Substitutions in a minibinder against hypoxanthine-guanine phosphoribosyltransferase

The target was hypoxanthine-guanine phosphoribosyltransferase from Pseudomonadota: MTTKINLPENCELIFDNTHISNAIDNLAAALNQQLLDEEPVILCVMQGGLIFSGHIIPRLDCMLEIDYIHATRYNNKKTGSELVWKAYPVTPLKQRTVLILDDILDEGQTLQSIIKYCESQGATKILSAVLLQKNHNRCVSSDLTDNIALTVEDKYVFGFGMDYDGKYRQLDSIYALKD

The starting design was a minibinder of 72 residues: MDAFFKNPRNGYAYLLLLSYLLRRHENGEGDDEELEAAVEAYEKYYHHFRRYRRHFRRLLRRYRRHRRRRRQ

Computed backbone of the complex, before any changes:
């Protein structure tokens, strides 16, 4: 008997698994070119980047080390980036190439802060890659990453690691809520 | 969760999850129930993750060792 997940009523499929897999193939090919002769430390951004990381890392050809980073926004409205750091990597980053893997580039504050953290720890080269970039003009910086698998309209998305009310991260496709 | 575990490409993501949860728990930051549930789910569905079997065995040995130290 097949178990069906009850999707929210007001949503639409935007990328099925085949589309996502092909996009990840293309992104991995680009990263393999950028990582020629490198032995990077991969930082998986938790929690949303977990699924994406699990799919793209086996496609990378280089010798690599894997670690995790977890920072969430402290919604205090006192402007400035107040992040709560739940987990730091234990792998030394000094004089290393670092590849940061995250699920979505929206406004970019978390990714920017992670990049600054890696710089503060002495990383000499920092790359980042995201599964999705939202198509809007609210990003904190235009140069956070060029490594983007898919672009999505400015909608609430879930699936493939990204949650809606703490649910749906396990879906093999990406959905968006309709307005 | 059945759809997640039936996709063989999700096996590596699950390895990453267990590794992350175990490290947080070893550092005193994790929820015992969350880690135990993740290990139980792996043990129920391990046949879908044959490609990474050796990696999972190492993690489970580490988990069992850690669990023994926390008992009297």

The site combined a helical surface of the target (Leu50, Ile51, Ser53, Gly54, His55, Ile57 and Pro58) with strand residues including Ile66, Asp67, Tyr68 and His70, bordered by loop residues such as Met46, Val90 and Gln170. The binder met it mainly through its second helix. All structures and outcomes below were computed from predictions of the interface, and none was measured. Each step altered the working design, meaning the best design up to that point.

Step 1 combined D2Y, R9S, S19L and R23L. In the binder, Asp2 had no stable partner, Arg9 lay near the like-charged target Arg59, Ser19 hydrogen-bonded to target Tyr68, and Arg23 formed a salt bridge with target Asp67 while resting against Val90. Predicted binding was greatly diminished, and the starting design was retained. The variant could not be placed reliably. Leucine can form neither of the polar links it replaced, although no single substitution could be blamed.

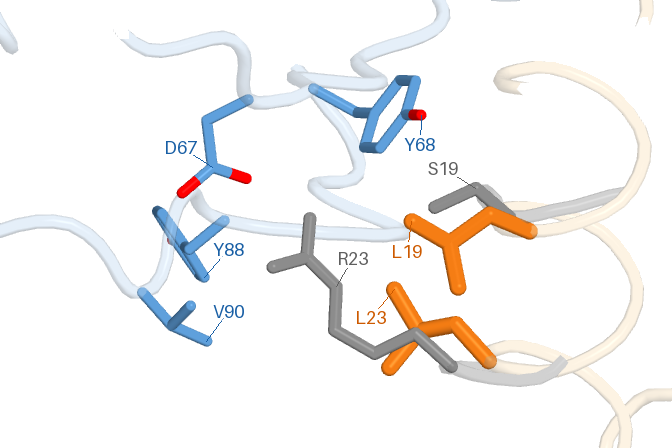
R23L and S19L overlaid on the earlier pose, with old side chains in gray, new ones in orange and target Asp67, Tyr68, Tyr88 and Val90 in blue. Dashes in these pictures mark polar contacts in a single prediction; only those that persist from model to model count as bonds in the text.

Step 2 combined A3H, F4M, Y46H and Y52W. In the binder's first helix, Ala3 had no stable partner and Phe4 lay against target Ile51 and Gln170. Binder Tyr46, in the third helix, made no lasting contact, and the loop residue Tyr52 grazed target Pro58. The variant was predicted to bind more tightly and became the working design. His3 now rested on target Gln170, Met4 only brushed Leu50 and Gln170, and binder His46 and Trp52 had no stable partners. Elsewhere, binder Arg9 reached target Asn17 and formed a salt bridge with Asp172, Asn10 met target Ile51, and Leu16 lost target Leu50. Better seating of the binder's N-terminal region may explain the gain, which belonged to the set as a whole.

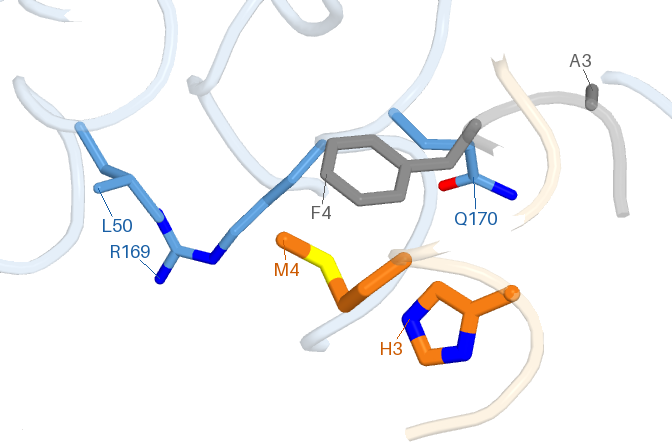
F4M and A3H near target Leu50, Arg169 and Gln170, with the old binder overlaid on the new pose.

Step 3 made R23Y in the second helix, where arginine engaged target Asp67 and Val90. With it, the binder was expected to bind less avidly, and arginine stayed. Tyr23 kept the Val90 contact but lacked the salt bridge, and binder Arg9 lost target Asn17. Packing alone apparently could not replace a positive charge facing the aspartate.

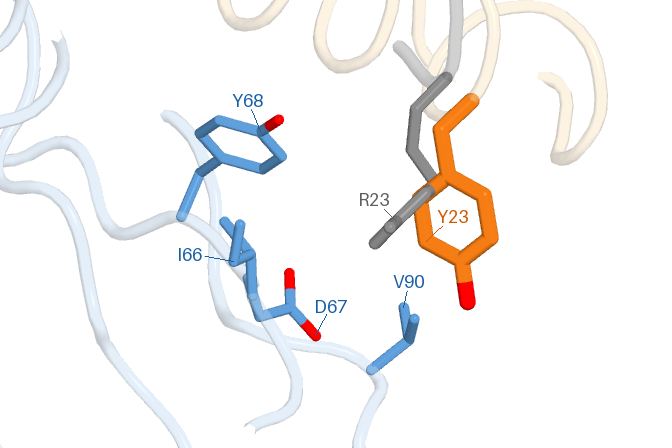
R23Y beside target Ile66, Asp67, Tyr68 and Val90.

Step 4 examined Y12M, early in the second helix, where tyrosine covered target Gly54, Ile57, Pro58 and Ile66. Modelled binding was diminished, and the substitution was dropped. Met12 kept these contacts except Ile66. Binder Arg23 gained target Tyr68, while Arg9 and Asn10 lost their packing against target Asn17 and Ile51, respectively. A glycine leaves a flat patch on a helix, which a broad ring probably covers better than a flexible chain.

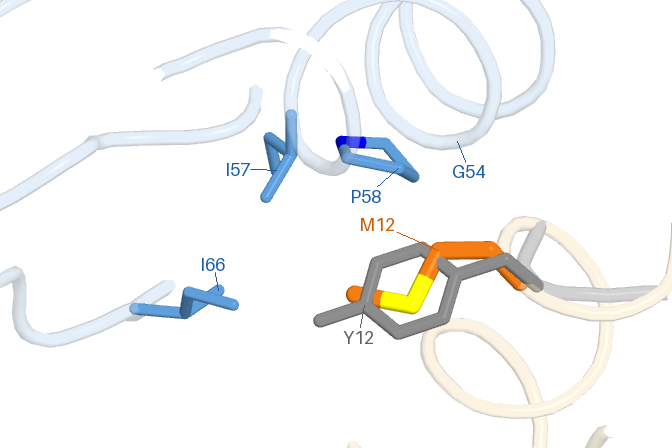
Y12M beside target Gly54, Ile57, Pro58 and Ile66.

Step 5 combined H3A, N7S, L16M and R23H. Binder His3 lay against target Gln170, whose backbone hydrogen-bonded to the binder's loop residue Asn7. Leu16 sat against target Ser53, Ile66 and Tyr68, and Arg23 engaged target Asp67 and Val90. The variant was predicted to bind far more loosely and was set aside. Its position was uncertain, and the effects of disturbing several anchors at once could not be separated.

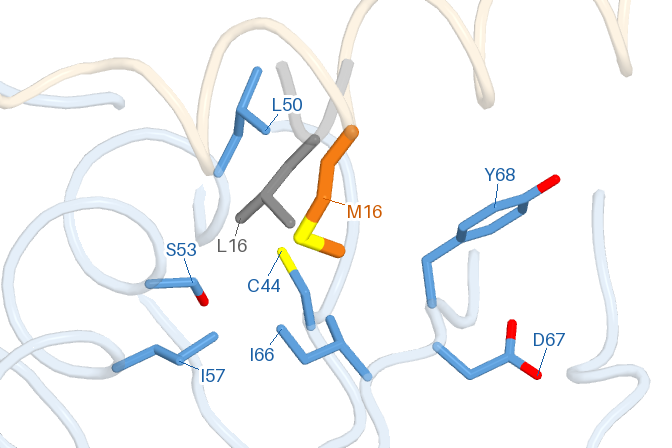
L16M among target residues including Leu50, Ser53, Ile66 and Tyr68.

Step 6 made L16K alone, at the second-helix leucine that touched target Ser53, Ile66 and Tyr68. The binder was expected to bind much less avidly, so leucine was kept. No dependable arrangement of the complex emerged. The likely cost was burying a charged amine in a largely nonpolar spot between the target's helix and strand.

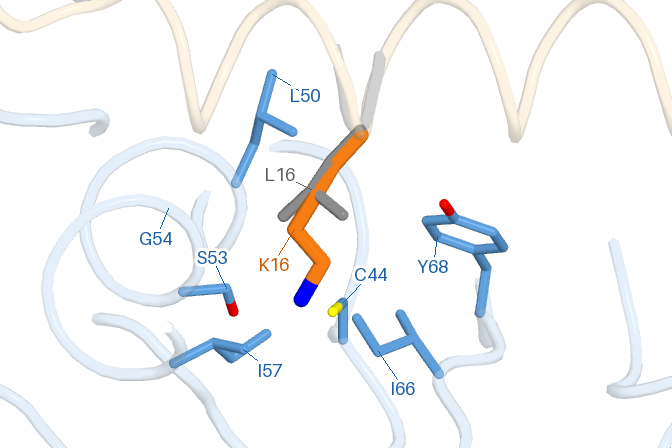
L16K overlaid on the earlier pose, near target Leu50, Ser53, Ile57, Ile66 and Tyr68.

Step 7 examined L15Y, at a second-helix leucine without lasting target contact. Predicted binding was enhanced, and Tyr15 entered the working design. The tyrosine had no stable partner on the target either, so the contacts did not explain the gain.

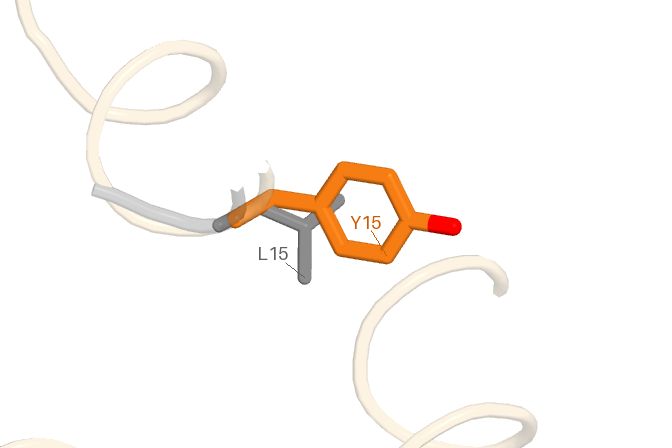
L15Y, with no target residue near enough to be drawn.

Step 8 combined M4S, A13W, S19Y and R23H. In the working design, Met4 now lay against target Ile51 and Gln170, Ala13 against target Leu50 and Ile51, and Ser19 and Arg23 held their polar links to target Tyr68 and Asp67. The variant was computed to bind far more loosely and was discarded. It found no trustworthy placement. Tryptophan may have crowded the space that alanine fitted, and histidine is a poor salt-bridge partner, but neither effect was isolated.

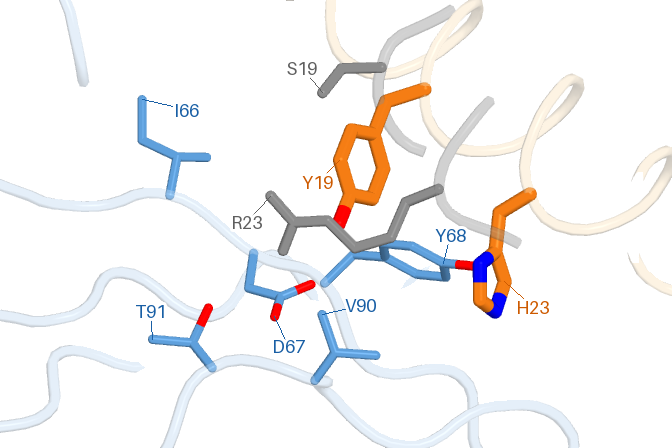
R23H and S19Y beside target Ile66, Asp67, Tyr68, Val90 and Thr91.

Step 9 made L17E in the second helix, where leucine rested on target Leu50. Much less avid binding was predicted, and leucine remained. The complex could not be modelled with confidence. A carboxylate facing a leucine would shed water without gaining a polar partner, which plausibly accounted for the loss.

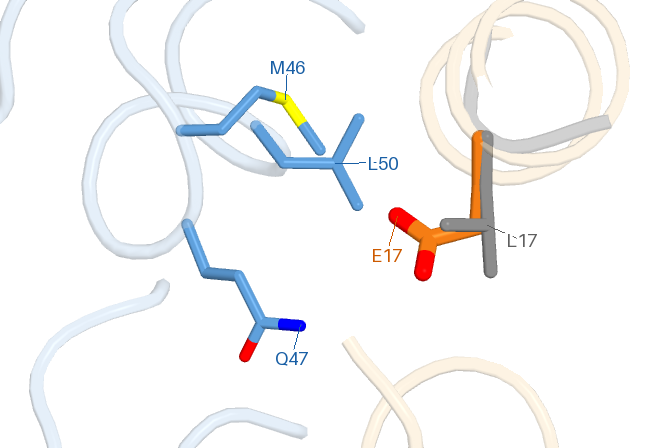
L17E overlaid on the earlier pose, near target Met46, Gln47 and Leu50.

Step 10 examined Y20K. This second-helix tyrosine lay against target Met46, Tyr68 and Ala87 and hydrogen-bonded to His70. Computed binding was sharply diminished, and tyrosine was retained. The variant had no reliable binding position. Lysine presumably could not reproduce the combination of a wide packing face and a well-placed hydroxyl.

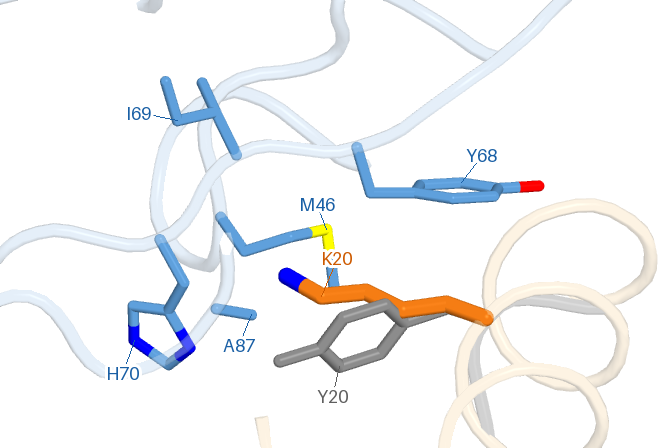
Y20K overlaid on the earlier pose, near target Met46, Tyr68, His70 and Ala87.

Step 11 made S19E, at the second-helix serine that hydrogen-bonded to target Tyr68. The variant was predicted to bind more tightly and became the working design. Glu19 kept a hydrogen bond to Tyr68 and also packed against it. Its longer side chain probably added contact surface while still offering a hydrogen-bond acceptor.

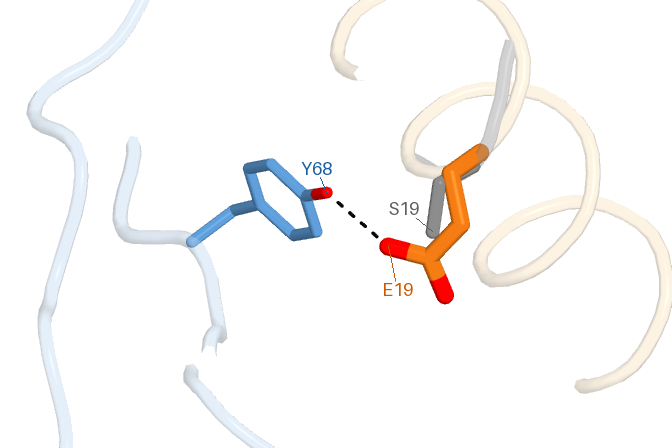
S19E beside target Tyr68.

Step 12 combined Y12F, E19S, W52Y and R54H. At this stage binder Tyr12 covered target Gly54, Ile57 and Pro58, Glu19 engaged target Tyr68, Trp52 rested on target Pro58, and Arg54 in the fourth helix had no stable partner. The binder was expected to bind less avidly, and none of the substitutions was kept. Phe12 added target Ile66 to the ring's contacts, Ser19 both bonded to and packed against target Tyr68, Tyr52 only skimmed target Pro58, and His54 made no lasting contact. The smaller side chains at binder positions 19 and 52, or the missing hydroxyl at 12, could each have contributed.

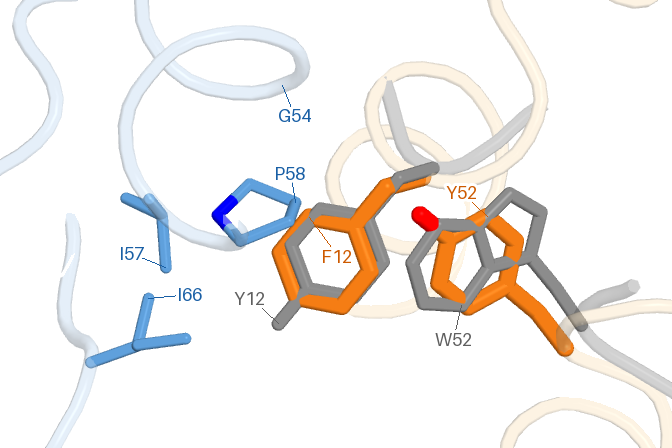
Y12F and W52Y beside target Gly54, Ile57, Pro58 and Ile66.

Step 13 examined E40R, at a third-helix glutamate with no stable partner on the target. Predicted binding was essentially unaffected, and the working design kept glutamate. Arg40 made no lasting contact either, which probably explains why a charge reversal was tolerated.

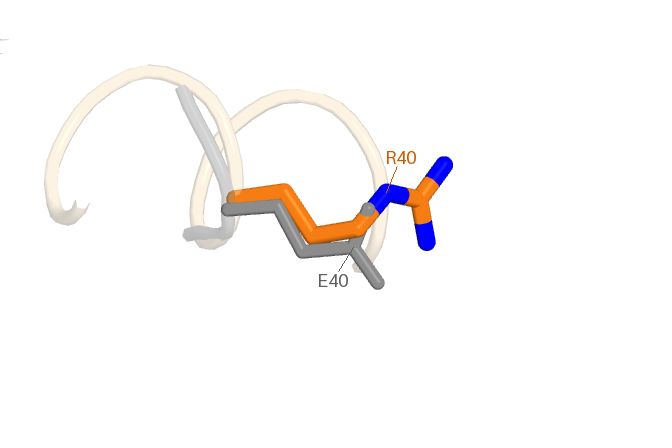
E40R, with no target residue within drawing range.

Step 14 made L16Q, again replacing the leucine against target Ser53, Ile66 and Tyr68. The variant was modelled as binding far more loosely and was dropped. Its placement was unresolved. Because neutral glutamine shared the fate of lysine, this spot appeared to disfavor polar side chains even when uncharged.

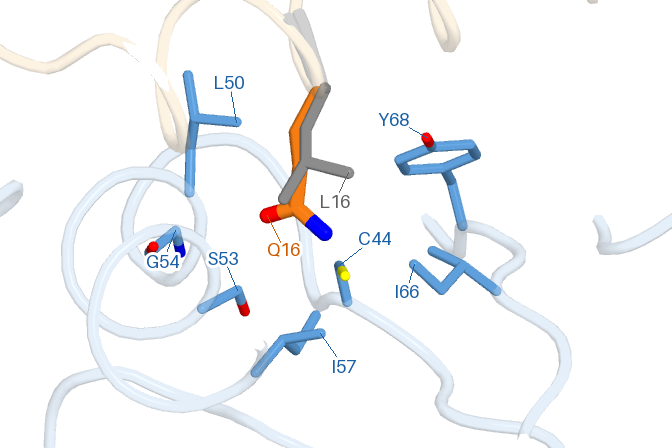
L16Q overlaid on the earlier pose, near target Leu50, Ser53, Ile57, Ile66 and Tyr68.

Step 15 combined M4F, L16D, L17T and E19G. Binder Met4 by now only grazed target Gln170, whereas Leu16 met target Ser53, Ile66 and Tyr68, Leu17 met target Leu50, and Glu19 engaged target Tyr68. Far less avid binding was expected, and the working design stood. No credible complex was obtained. The result agreed with the earlier losses from polar residues at binder positions 16 and 17, and glycine may also have destabilized the helix.

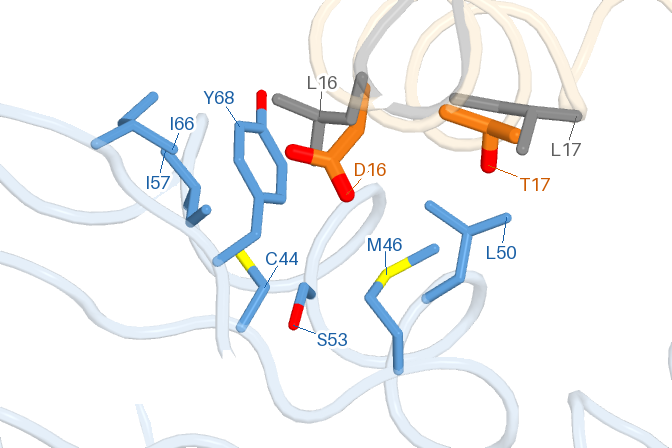
L16D and L17T overlaid on the earlier pose, near target Met46, Leu50, Ser53, Ile66 and Tyr68.

Step 16 examined Y12R, at the ring covering target Gly54, Ile57 and Pro58. Predicted binding was greatly diminished, and tyrosine stayed. The variant's contacts could not be established. A flexible, charged side chain probably suited this nonpolar patch poorly, and nearby target Arg59 may have repelled it.

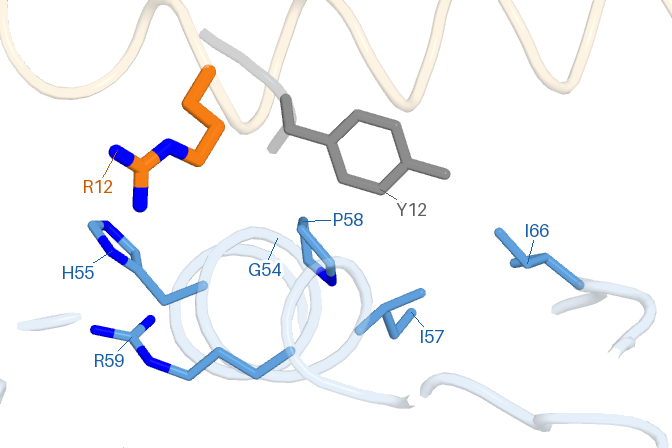
Y12R among target residues including Gly54, Ile57, Pro58 and Arg59.

Step 17 made Y20H, where tyrosine touched target Met46, Tyr68 and Ala87 and bonded to His70. The variant was predicted to bind much more loosely and was not adopted. It could not be positioned with any certainty. Histidine is aromatic and can form hydrogen bonds, but it was probably too short and too polar to stand in for tyrosine.

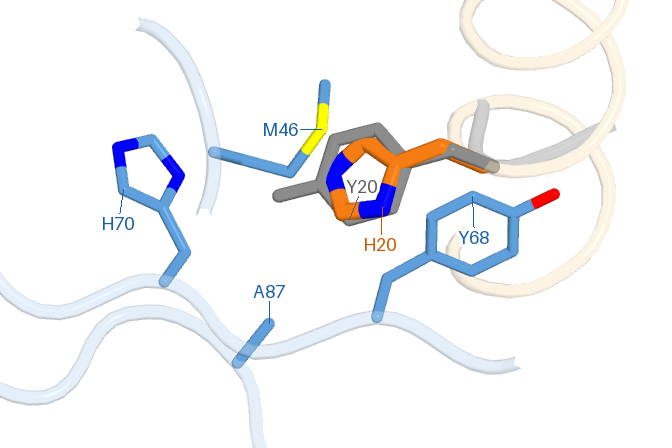
Y20H overlaid on the earlier pose, near target Met46, Tyr68, His70 and Ala87.

Step 18 made Y12L, at the tyrosine lying over target Gly54, Ile57 and Pro58. With it, the binder was expected to bind far less avidly, and tyrosine was kept. Leu12 touched the same residues, but binder Arg9, Leu16 and Trp52 lost target Asn17, Ser53 and Pro58, respectively. New packing of binder Tyr20 against target His70 and a hydrogen bond from binder Glu34 to target Gln47 did not compensate. A branched side chain in place of a flat ring may have shifted the binder's seating.

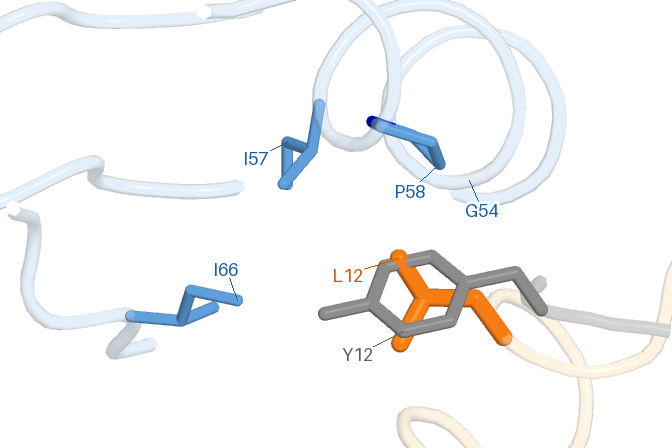
Y12L beside target Gly54, Ile57, Pro58 and Ile66.

The best design overall came from step 11 and carried A3H, F4M, L15Y, S19E, Y46H and Y52W. It was predicted to bind far better than the starting design, and its interface was modelled with confidence.

Its sequence was: MDHMFKNPRNGYAYYLLLEYLLRRHENGEGDDEELEAAVEAYEKYHHHFRRWRRHFRRLLRRYRRHRRRRRQ

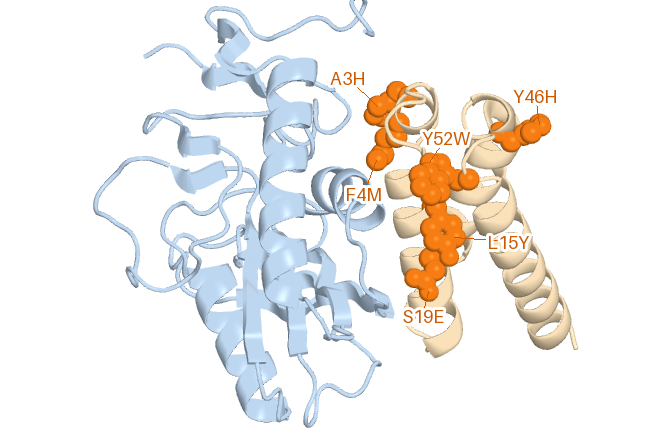
The whole final complex, with the target in pale blue, the binder in pale orange and side chains that differ from the start as orange spheres.

The predictions favored an interface carried by the binder's second helix. They preferred tyrosine at position 12 over target Gly54, Ile57 and Pro58, leucine at 16 against target Ser53, Ile66 and Tyr68, and leucine at 17 against target Leu50. Position 20 favored a tyrosine that packed against target Met46, Tyr68 and Ala87 and bonded to His70. Beside this core, glutamate at 19 suited target Tyr68, and arginine at 23 suited target Asp67. Binder Ala13 lay against target Leu50 and Ile51, although its small size was never tested alone.

Around the edge, the favored design placed His3 and Asn7 at target Gln170, Arg9 at target Asp172, Asn10 at target His55, Arg24 at the backbone of target Lys86, and Trp52 on target Pro58, while Tyr15 helped without an evident contact. The predictions argued against polar or charged residues at binder positions 16 and 17, nonaromatic residues at 12, lysine or histidine at 20, and loss of the positive charge at 23.